Reshaping a nanobody interface against a ricin B lectin domain

The target is a ricin B lectin domain-containing protein from the mushroom family Agaricaceae, and the sequence used here may be just one domain of it. The site consists mostly of loops, together with a few residues from neighbouring strands. The binder is a nanobody (VHH) of 114 residues. Every structure and binding effect described here is computed rather than measured.

Target sequence: MAAPPSGKIFRIFCKAFQKATAYTTSDSCAPISFSNVPAGGSFGQWTWTTRSGGPSNVGMFTNGGNPGYATARDGKVVVCPQAQLGSNDQIVWELVDNHDGTFLVQIPQSKLIWGVDSNSNLVITDAQKGTGASQQFAFA

Starting nanobody: DVQLQESGGGLVQAGGSLRLSCAASGSILNLFYVGWWRQAPGKEREFVARIDSDKTTSLADSVKGRFTISIDSAENTLALQMNRLKPEDTAVYYCFAIESRVYWGQGTQVTVSS

Structure prediction before any mutation:
Amino acid sequence: MAAPPSGKIFRIFCKAFQKATAYTTSDSCAPISFSNVPAGGSFGQWTWTTRSGGPSNVGMFTNGGNPGYATARDGKVVVCPQAQLGSNDQIVWELVDNHDGTFLVQIPQSKLIWGVDSNSNLVITDAQKGTGASQQFAFA
Amino acid sequence: DVQLQESGGGLVQAGGSLRLSCAASGSILNLFYVGWWRQAPGKEREFVARIDSDKTTSLADSVKGRFTISIDSAENTLALQMNRLKPEDTAVYYCFAIESRVYWGQGTQVTVSS
Repeated sequence: MAAPPSGKIFRIFCKAFQKATAYTTSDSCAPISFSNVPAGGSFGQWTWTTRSGGPSNVGMFTNGGNPGYATARDGKVVVCPQAQLGSNDQIVWELVDNHDGTFLVQIPQSKLIWGVDSNSNLVITDAQKGTGASQQFAFA
Repeated sequence: DVQLQESGGGLVQAGGSLRLSCAASGSILNLFYVGWWRQAPGKEREFVARIDSDKTTSLADSVKGRFTISIDSAENTLALQMNRLKPEDTAVYYCFAIESRVYWGQGTQVTVSS
């Protein structure tokens, strides 16, 4: 019940939504958003990669339809292929267990976490300003 | 805060060999990935090879059988052995590492003459 198993395909849910899951598009450095449509495509499928010998709750997300990494950029979370990443781009995430089947997704050693904004886009938010349903995520 | 510095580039005749090195300021063994990309003039950056944290190596199809990637843990360096070089291998070769963030070196030029 900790982090999603490495190498398995899953969808990402936000507690603020009943059915919507995270997906992206084919564009380079494409934003991640939550929607029911298109729920069934590879753009809504994710995998989790950890470092061998490292903690299972620290890793990277990759997308099945848009080959690239979930990347923090300009206050948003986007999927960028490695060729488009520069030095200091943040692609490693820490999962913080909320003990209710959800997690915070955090930039390691910071107060910055995933959140969903009013337009259903995945963004970076400040955990000191709230860790409500729009900042709580599940993997299935 | 990983600093990467490439060396070993130069001019070589087709069919020849070169060995590139990448020195890292932090422990090379504590990384998610470490490897090489290259960029030829007028082209996008192209994957060459990497070593994952479990020591699994991956190479681009265009270099399989000719290039070998390895880590020298005693010297804290990454190496790329390039054999049977072709003019198409001419590029700036960049070392990269992924720790908590992405890191790139400044690049070393490899030129393969016909």

Residues are numbered sequentially along each chain, without an antibody numbering scheme. On one side of the site, binder F32 in CDR1 lies against target T50, R51, V58, G59, M60 and V92. Nearby, binder Y33 meets target M60 and Y69, and S53 in CDR2 meets target R51 and S52. On the other side, CDR3 and the framework residues W37 and W104 follow the target loop from Q82 to I91. Each variant is compared with the working design, meaning the best design so far, which is initially this nanobody.

The first replacement is L31F in CDR1, and predicted affinity rises sharply. Leucine only grazes target R51, and phenylalanine does no more, so the contacts do not explain the gain. The ring may help settle CDR1 and position its neighbour F32, though that is an inference. L31F is carried forward into the working design.

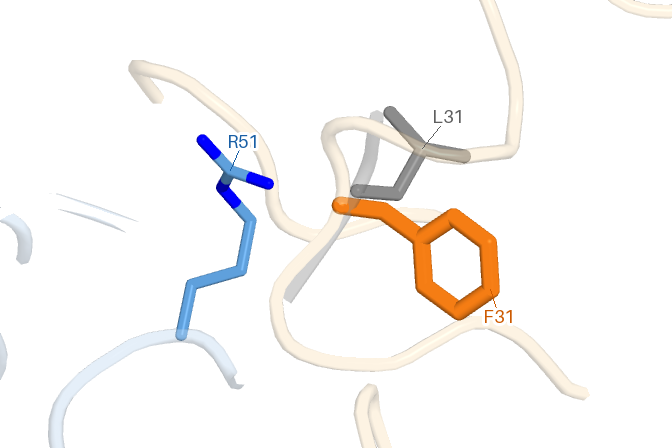
L31F beside target R51, with the old side chain gray, the new one orange and the target's residues blue. The close-ups each come from a single predicted structure, whose polar contacts are dashed; the text goes by what most predictions agree on, which may be fewer bonds.

With S100T in CDR3, the ranking is essentially unchanged. Serine and threonine both hydrogen-bond to target Q90 through their own backbone, so the added methyl group leaves that interaction as it is. The working design keeps serine.

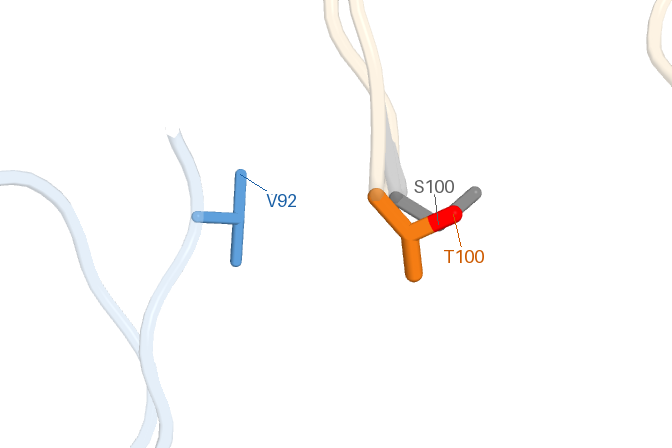
S100T shown with target V92.

R101Y, one position further along CDR3, ranks lower. Arginine lies against target N88 and Q90 and hydrogen-bonds to Q90 and the backbone of N88. Tyrosine covers the same residues but makes neither bond. This polar stretch of loop seems to favor the reach and hydrogen-bond donors of arginine over an aromatic surface.

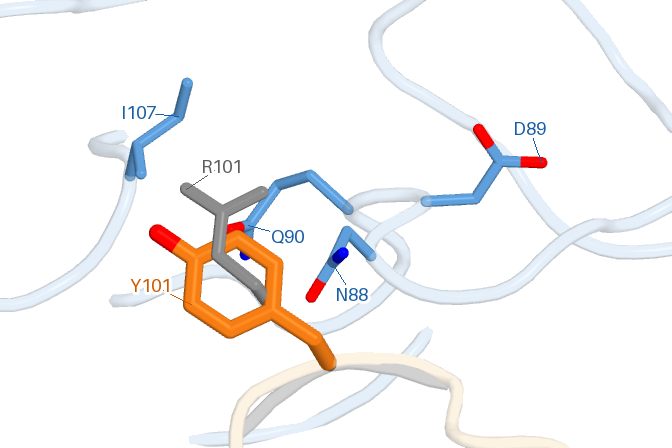
R101Y with target N88, D89, Q90 and I107.

Y33E in CDR1 leaves predicted affinity about where it was. The tyrosine ring rests on target M60 and Y69, whereas glutamate gives up that packing and hydrogen-bonds to target Q82. Binder I98 also comes into contact with M60. The gains and losses plausibly offset each other, and the replacement is not adopted.

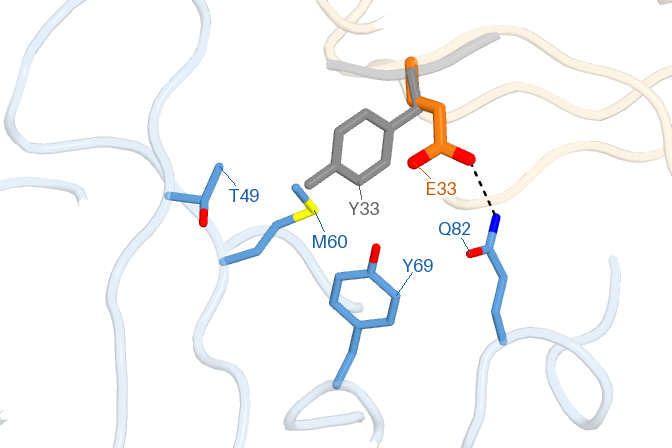
Y33E with target T49, M60, Y69 and Q82.

Under F32P, the modelled interface deteriorates severely. Phenylalanine fits among target T50, R51, V58, G59, M60 and V92, where it can bury a broad nonpolar surface. The proline variant has no reliable predicted pose, so its contacts cannot be read. Proline removes the aromatic ring and also constrains the CDR1 backbone, and either could contribute.

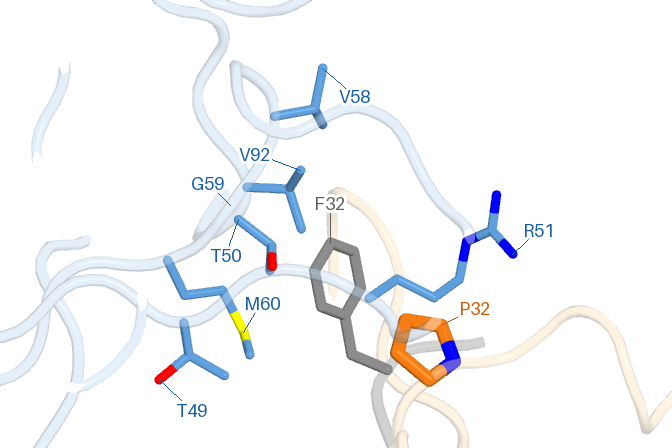
F32P laid onto the earlier design's pose, with target T50, R51, V58, G59, M60 and V92.

S53F+S100P changes CDR2 and CDR3 together and ranks far lower. In the working design, S53 sits against target R51 and S52 and hydrogen-bonds to the S52 backbone, while the backbone of binder S100 bonds to target Q90. The variant cannot be placed with confidence. Phenylalanine may be too bulky at 53, and proline, with its restricted geometry and missing amide hydrogen, may disturb CDR3. Their effects cannot be separated here.

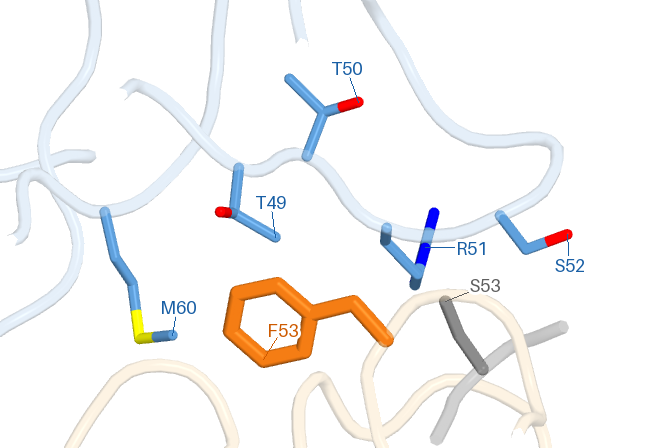
S53F with target T49, T50, R51, S52 and M60.

For F31I+R101Y, predicted affinity falls steeply. Tyrosine again keeps the packing against target N88 and Q90 while losing arginine's hydrogen bonds. Isoleucine at 31, like phenylalanine, hardly reaches target R51. Elsewhere, binder F32 loses touch with target V58, and binder V102 with target D89. Since R101Y alone costs less, F31I probably adds to the damage, consistent with an indirect role for the ring at 31.

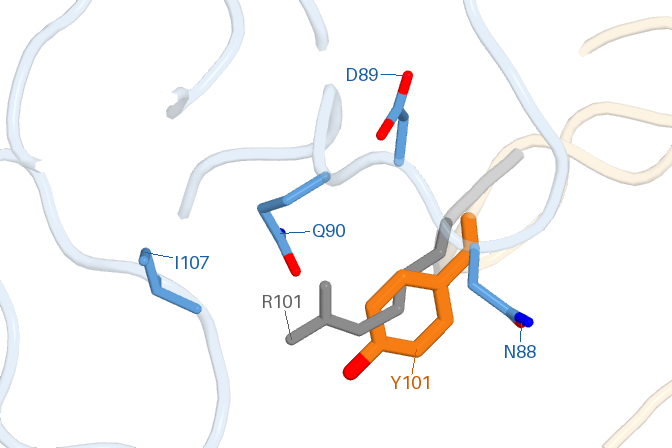
The R101Y replacement of this pair, with target N88, D89, Q90 and I107.

The R101E variant ranks lower than the working design. Glutamate still lies along target N88 and Q90 and forms a hydrogen bond to N88, but arginine's bonds to Q90 and the N88 backbone are gone. The replacement reverses the charge and exchanges a donor for an acceptor. Together with the tyrosine result, this suggests that arginine's particular bonds matter more than polarity in general.

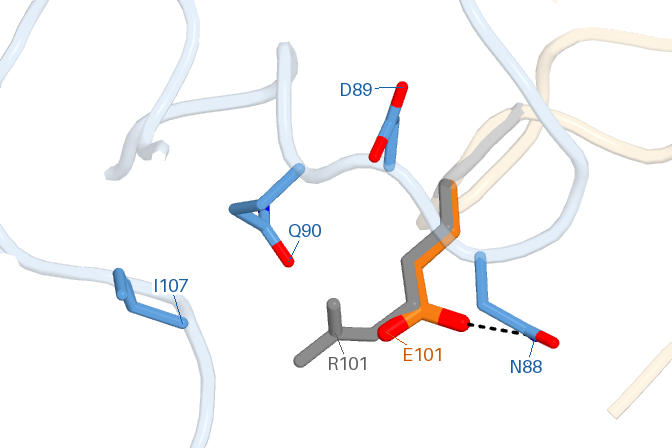
R101E with target N88, D89, Q90 and I107.

V102R in CDR3 brings a large fall in predicted affinity. Valine nestles against target L85, D89 and I91, while its main chain pairs with that of target N88 and D89. No dependable pose emerges with arginine. A likely reason is that a charged group is costly to bury beside leucine and isoleucine, and turning it away could strain the backbone pairing.

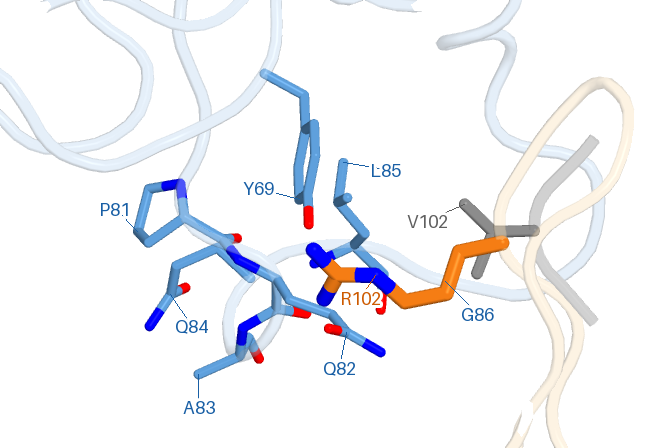
V102R laid onto the earlier design's pose, with target Y69 and P81 through G86.

Back in CDR1, F32K ranks far lower. The prediction does not settle on a trustworthy arrangement, so there are no new contacts to compare. Lysine lacks proline's backbone restriction, yet it also fares badly. The shared explanation is probably the loss of the flat, nonpolar ring that covers target V58, M60 and V92.

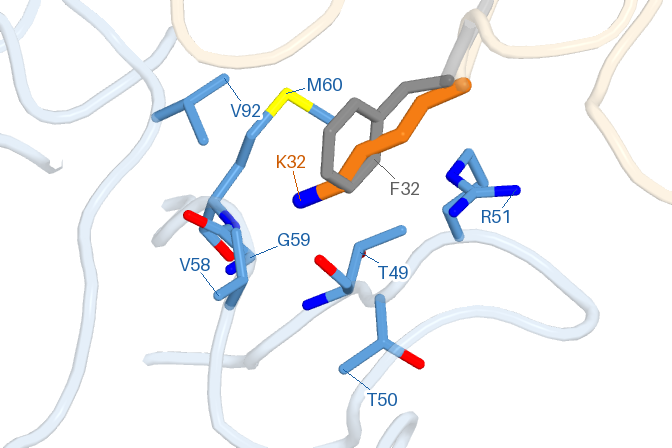
F32K laid onto the earlier design's pose, with target T50, R51, V58, G59, M60 and V92.

With V102T, the modelled interface deteriorates greatly. Threonine has nearly the shape of valine and retains both the contact with target L85 and I91 and the backbone pairing with N88 and D89. It no longer packs against D89, but it adds hydrogen bonds to the target backbone at G86 and D89, and binder W104 gains contact with target S87. More hydrogen bonds therefore need not mean a better design. They may fail to repay the cost of taking a hydroxyl out of water and placing it beside nonpolar side chains.

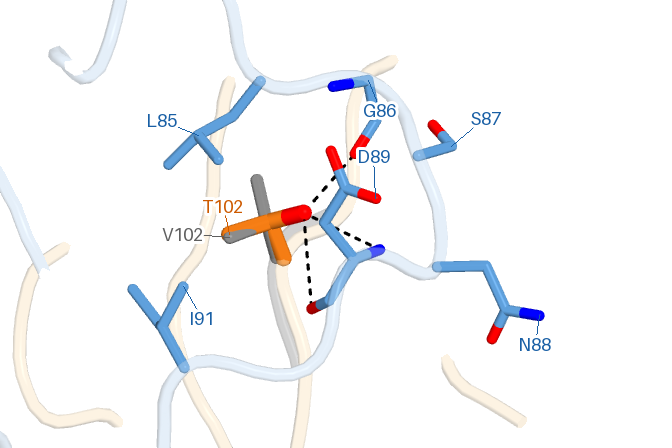
V102T with target L85, G86, S87, N88, D89 and I91.

Predicted affinity falls heavily with D54P in CDR2. Neither aspartate nor proline does more than brush target S52, but other contacts suffer. Binder S53 loses its contact with target R51 and its hydrogen bond to the S52 backbone, and binder Y33 parts from target Y69. Proline probably reshapes the loop, which shows how a peripheral residue can matter through its neighbours.

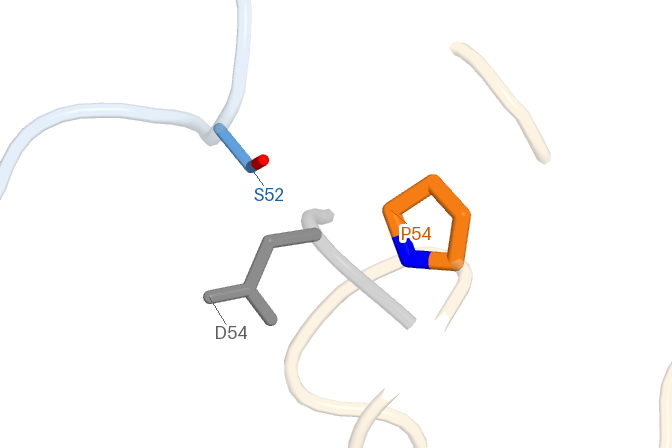
D54P beside target S52, with the old binder laid onto the new pose.

Y103A in CDR3 ranks about level with the working design. Tyrosine only skims target S87 and N88, and alanine only skims S87. Meanwhile binder I98 picks up contact with target M60, and binder V102 with target G86. The ring appears dispensable in this setting, but removing it brings no clear benefit, so Y103 stays.

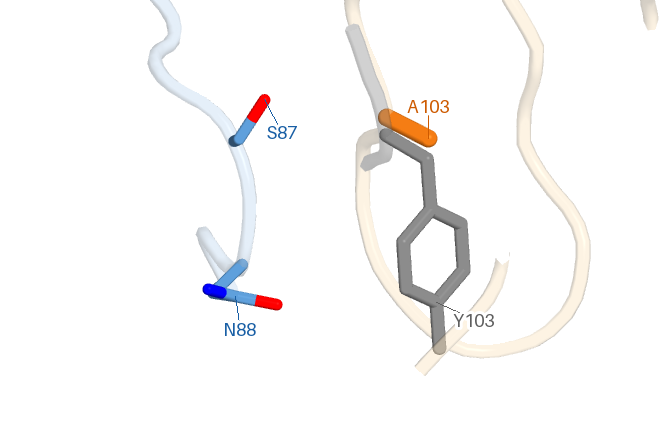
Y103A with target S87 and N88.

The CDR3 pair F96L+V102K ranks far lower. Before the change, F96 leans on target Q82, and V102 sits against target L85, D89 and I91. Afterwards the binder's placement is too uncertain to interpret. A charge at 102 is a reasonable suspect given the arginine and threonine results, but the smaller side chain at 96 may also contribute.

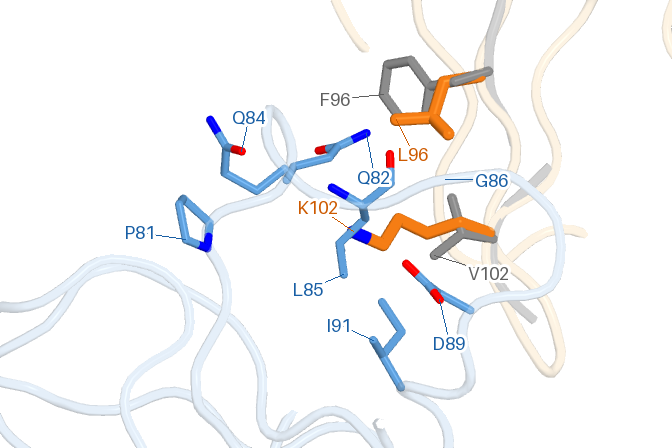
F96L+V102K laid onto the earlier design's pose, with target P81, Q82, Q84, L85, G86, D89 and I91.

With V102F, the modelled interface improves. Phenylalanine preserves the backbone pairing with target N88 and D89 and the contact with L85 and I91, and it trades packing against D89 for packing against Q82. Binder I98 now meets target M60, and binder Y103 meets target N88. There is evidently room for a larger side chain, so the earlier losses at 102 more likely reflect polarity than size. V102F joins L31F in the working design.

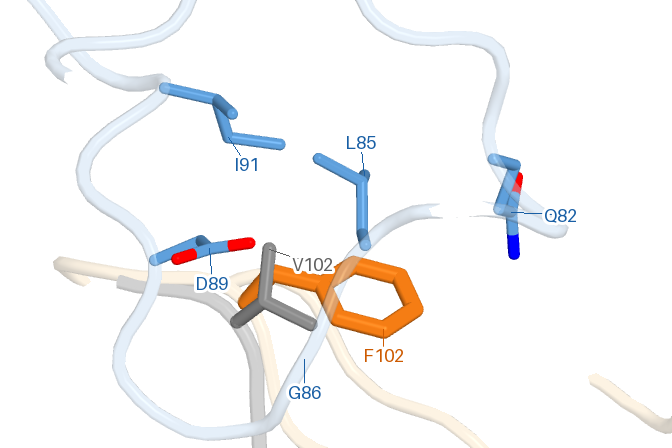
V102F with target Q82, L85, G86, D89 and I91.

S100L makes no appreciable difference to predicted affinity. Leucine keeps the backbone hydrogen bond to target Q90, just as serine and threonine do. A contact made through the main chain can tolerate quite different side chains, and the working design stays as it is.

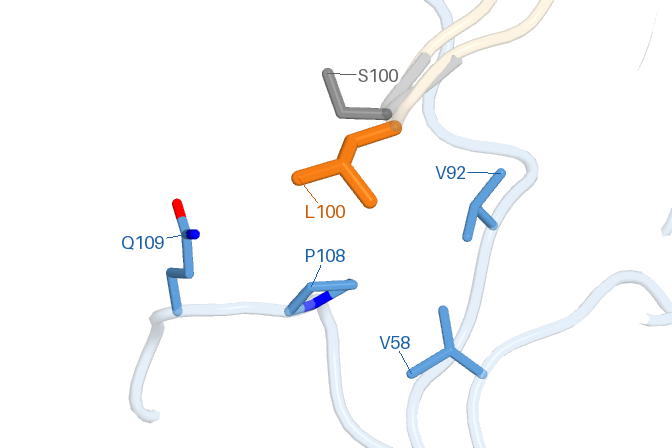
S100L with target V58, V92, P108 and Q109.

Y33E+S100L ranks higher than the working design. Glutamate again exchanges tyrosine's packing against target M60 and Y69 for a hydrogen bond to Q82, and L100 keeps the backbone bond to target Q90. In addition, binder W37 now hydrogen-bonds to Q82, and binder R101 gains contact with target D89. A glutamine amide can both donate and accept, so E33 and W37 may suit it as complementary partners. Each replacement is neutral when tried singly, but Y33E alone was tried only before F102 was present. The gain could thus depend on the pairing or on that new background, and neither replacement can take sole credit. Both are carried forward.

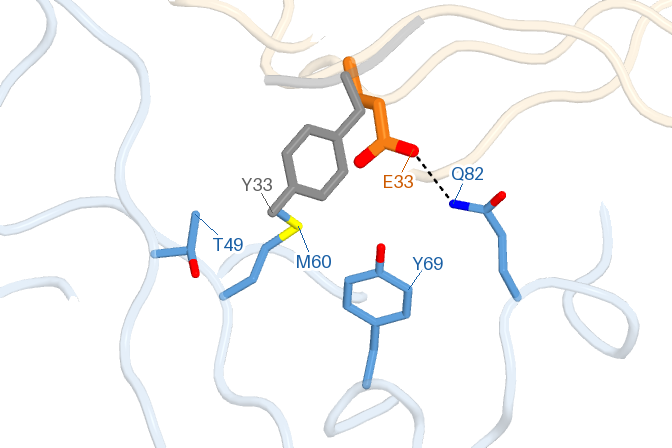
The Y33E replacement of this pair, with target T49, M60, Y69 and Q82.

The best design overall is L31F+Y33E+S100L+V102F. It ranks far higher than the starting nanobody, and its interface is predicted with confidence.

Final nanobody: DVQLQESGGGLVQAGGSLRLSCAASGSILNFFEVGWWRQAPGKEREFVARIDSDKTTSLADSVKGRFTISIDSAENTLALQMNRLKPEDTAVYYCFAIELRFYWGQGTQVTVSS

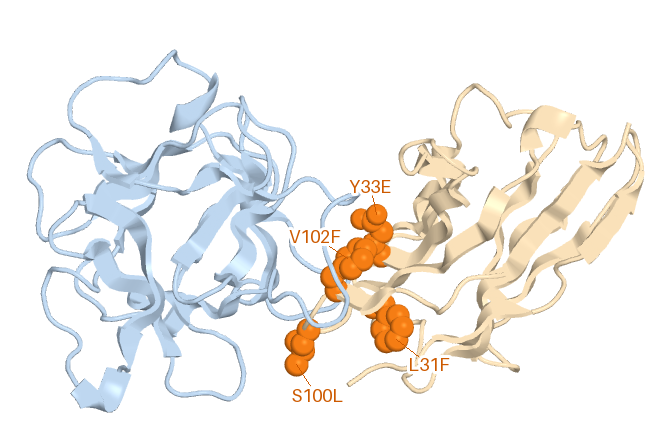
The whole final complex, with the target pale blue, the binder pale orange and the side chains that differ from the start as orange spheres.

Against this target, the predictions favor a binder with a nonpolar anchor on each side of the site. F32 covers the patch around target V58, M60 and V92. F102 lies against target Q82, L85 and I91 while its backbone pairs with N88 and D89. Phenylalanine is also preferred at binder position 31, despite making little direct contact.

Around these anchors, the models favor specific polar partners. Arginine at 101 bonds to target Q90 and the N88 backbone, and glutamate at 33, in the company of L100 and F102, joins W37 in bonding to target Q82. The best design also retains S53 and W104 against the target's loops, and F96 and I98 as nonpolar packing, though none of these is tested on its own. Position 100 accepts serine, threonine or leucine, and position 103 tolerates alanine where it is tried.

The predictions argue against removing the ring at 32, putting a polar or charged side chain at 102, exchanging R101 for tyrosine or glutamate, placing proline at 54, and combining phenylalanine at 53 with proline at 100.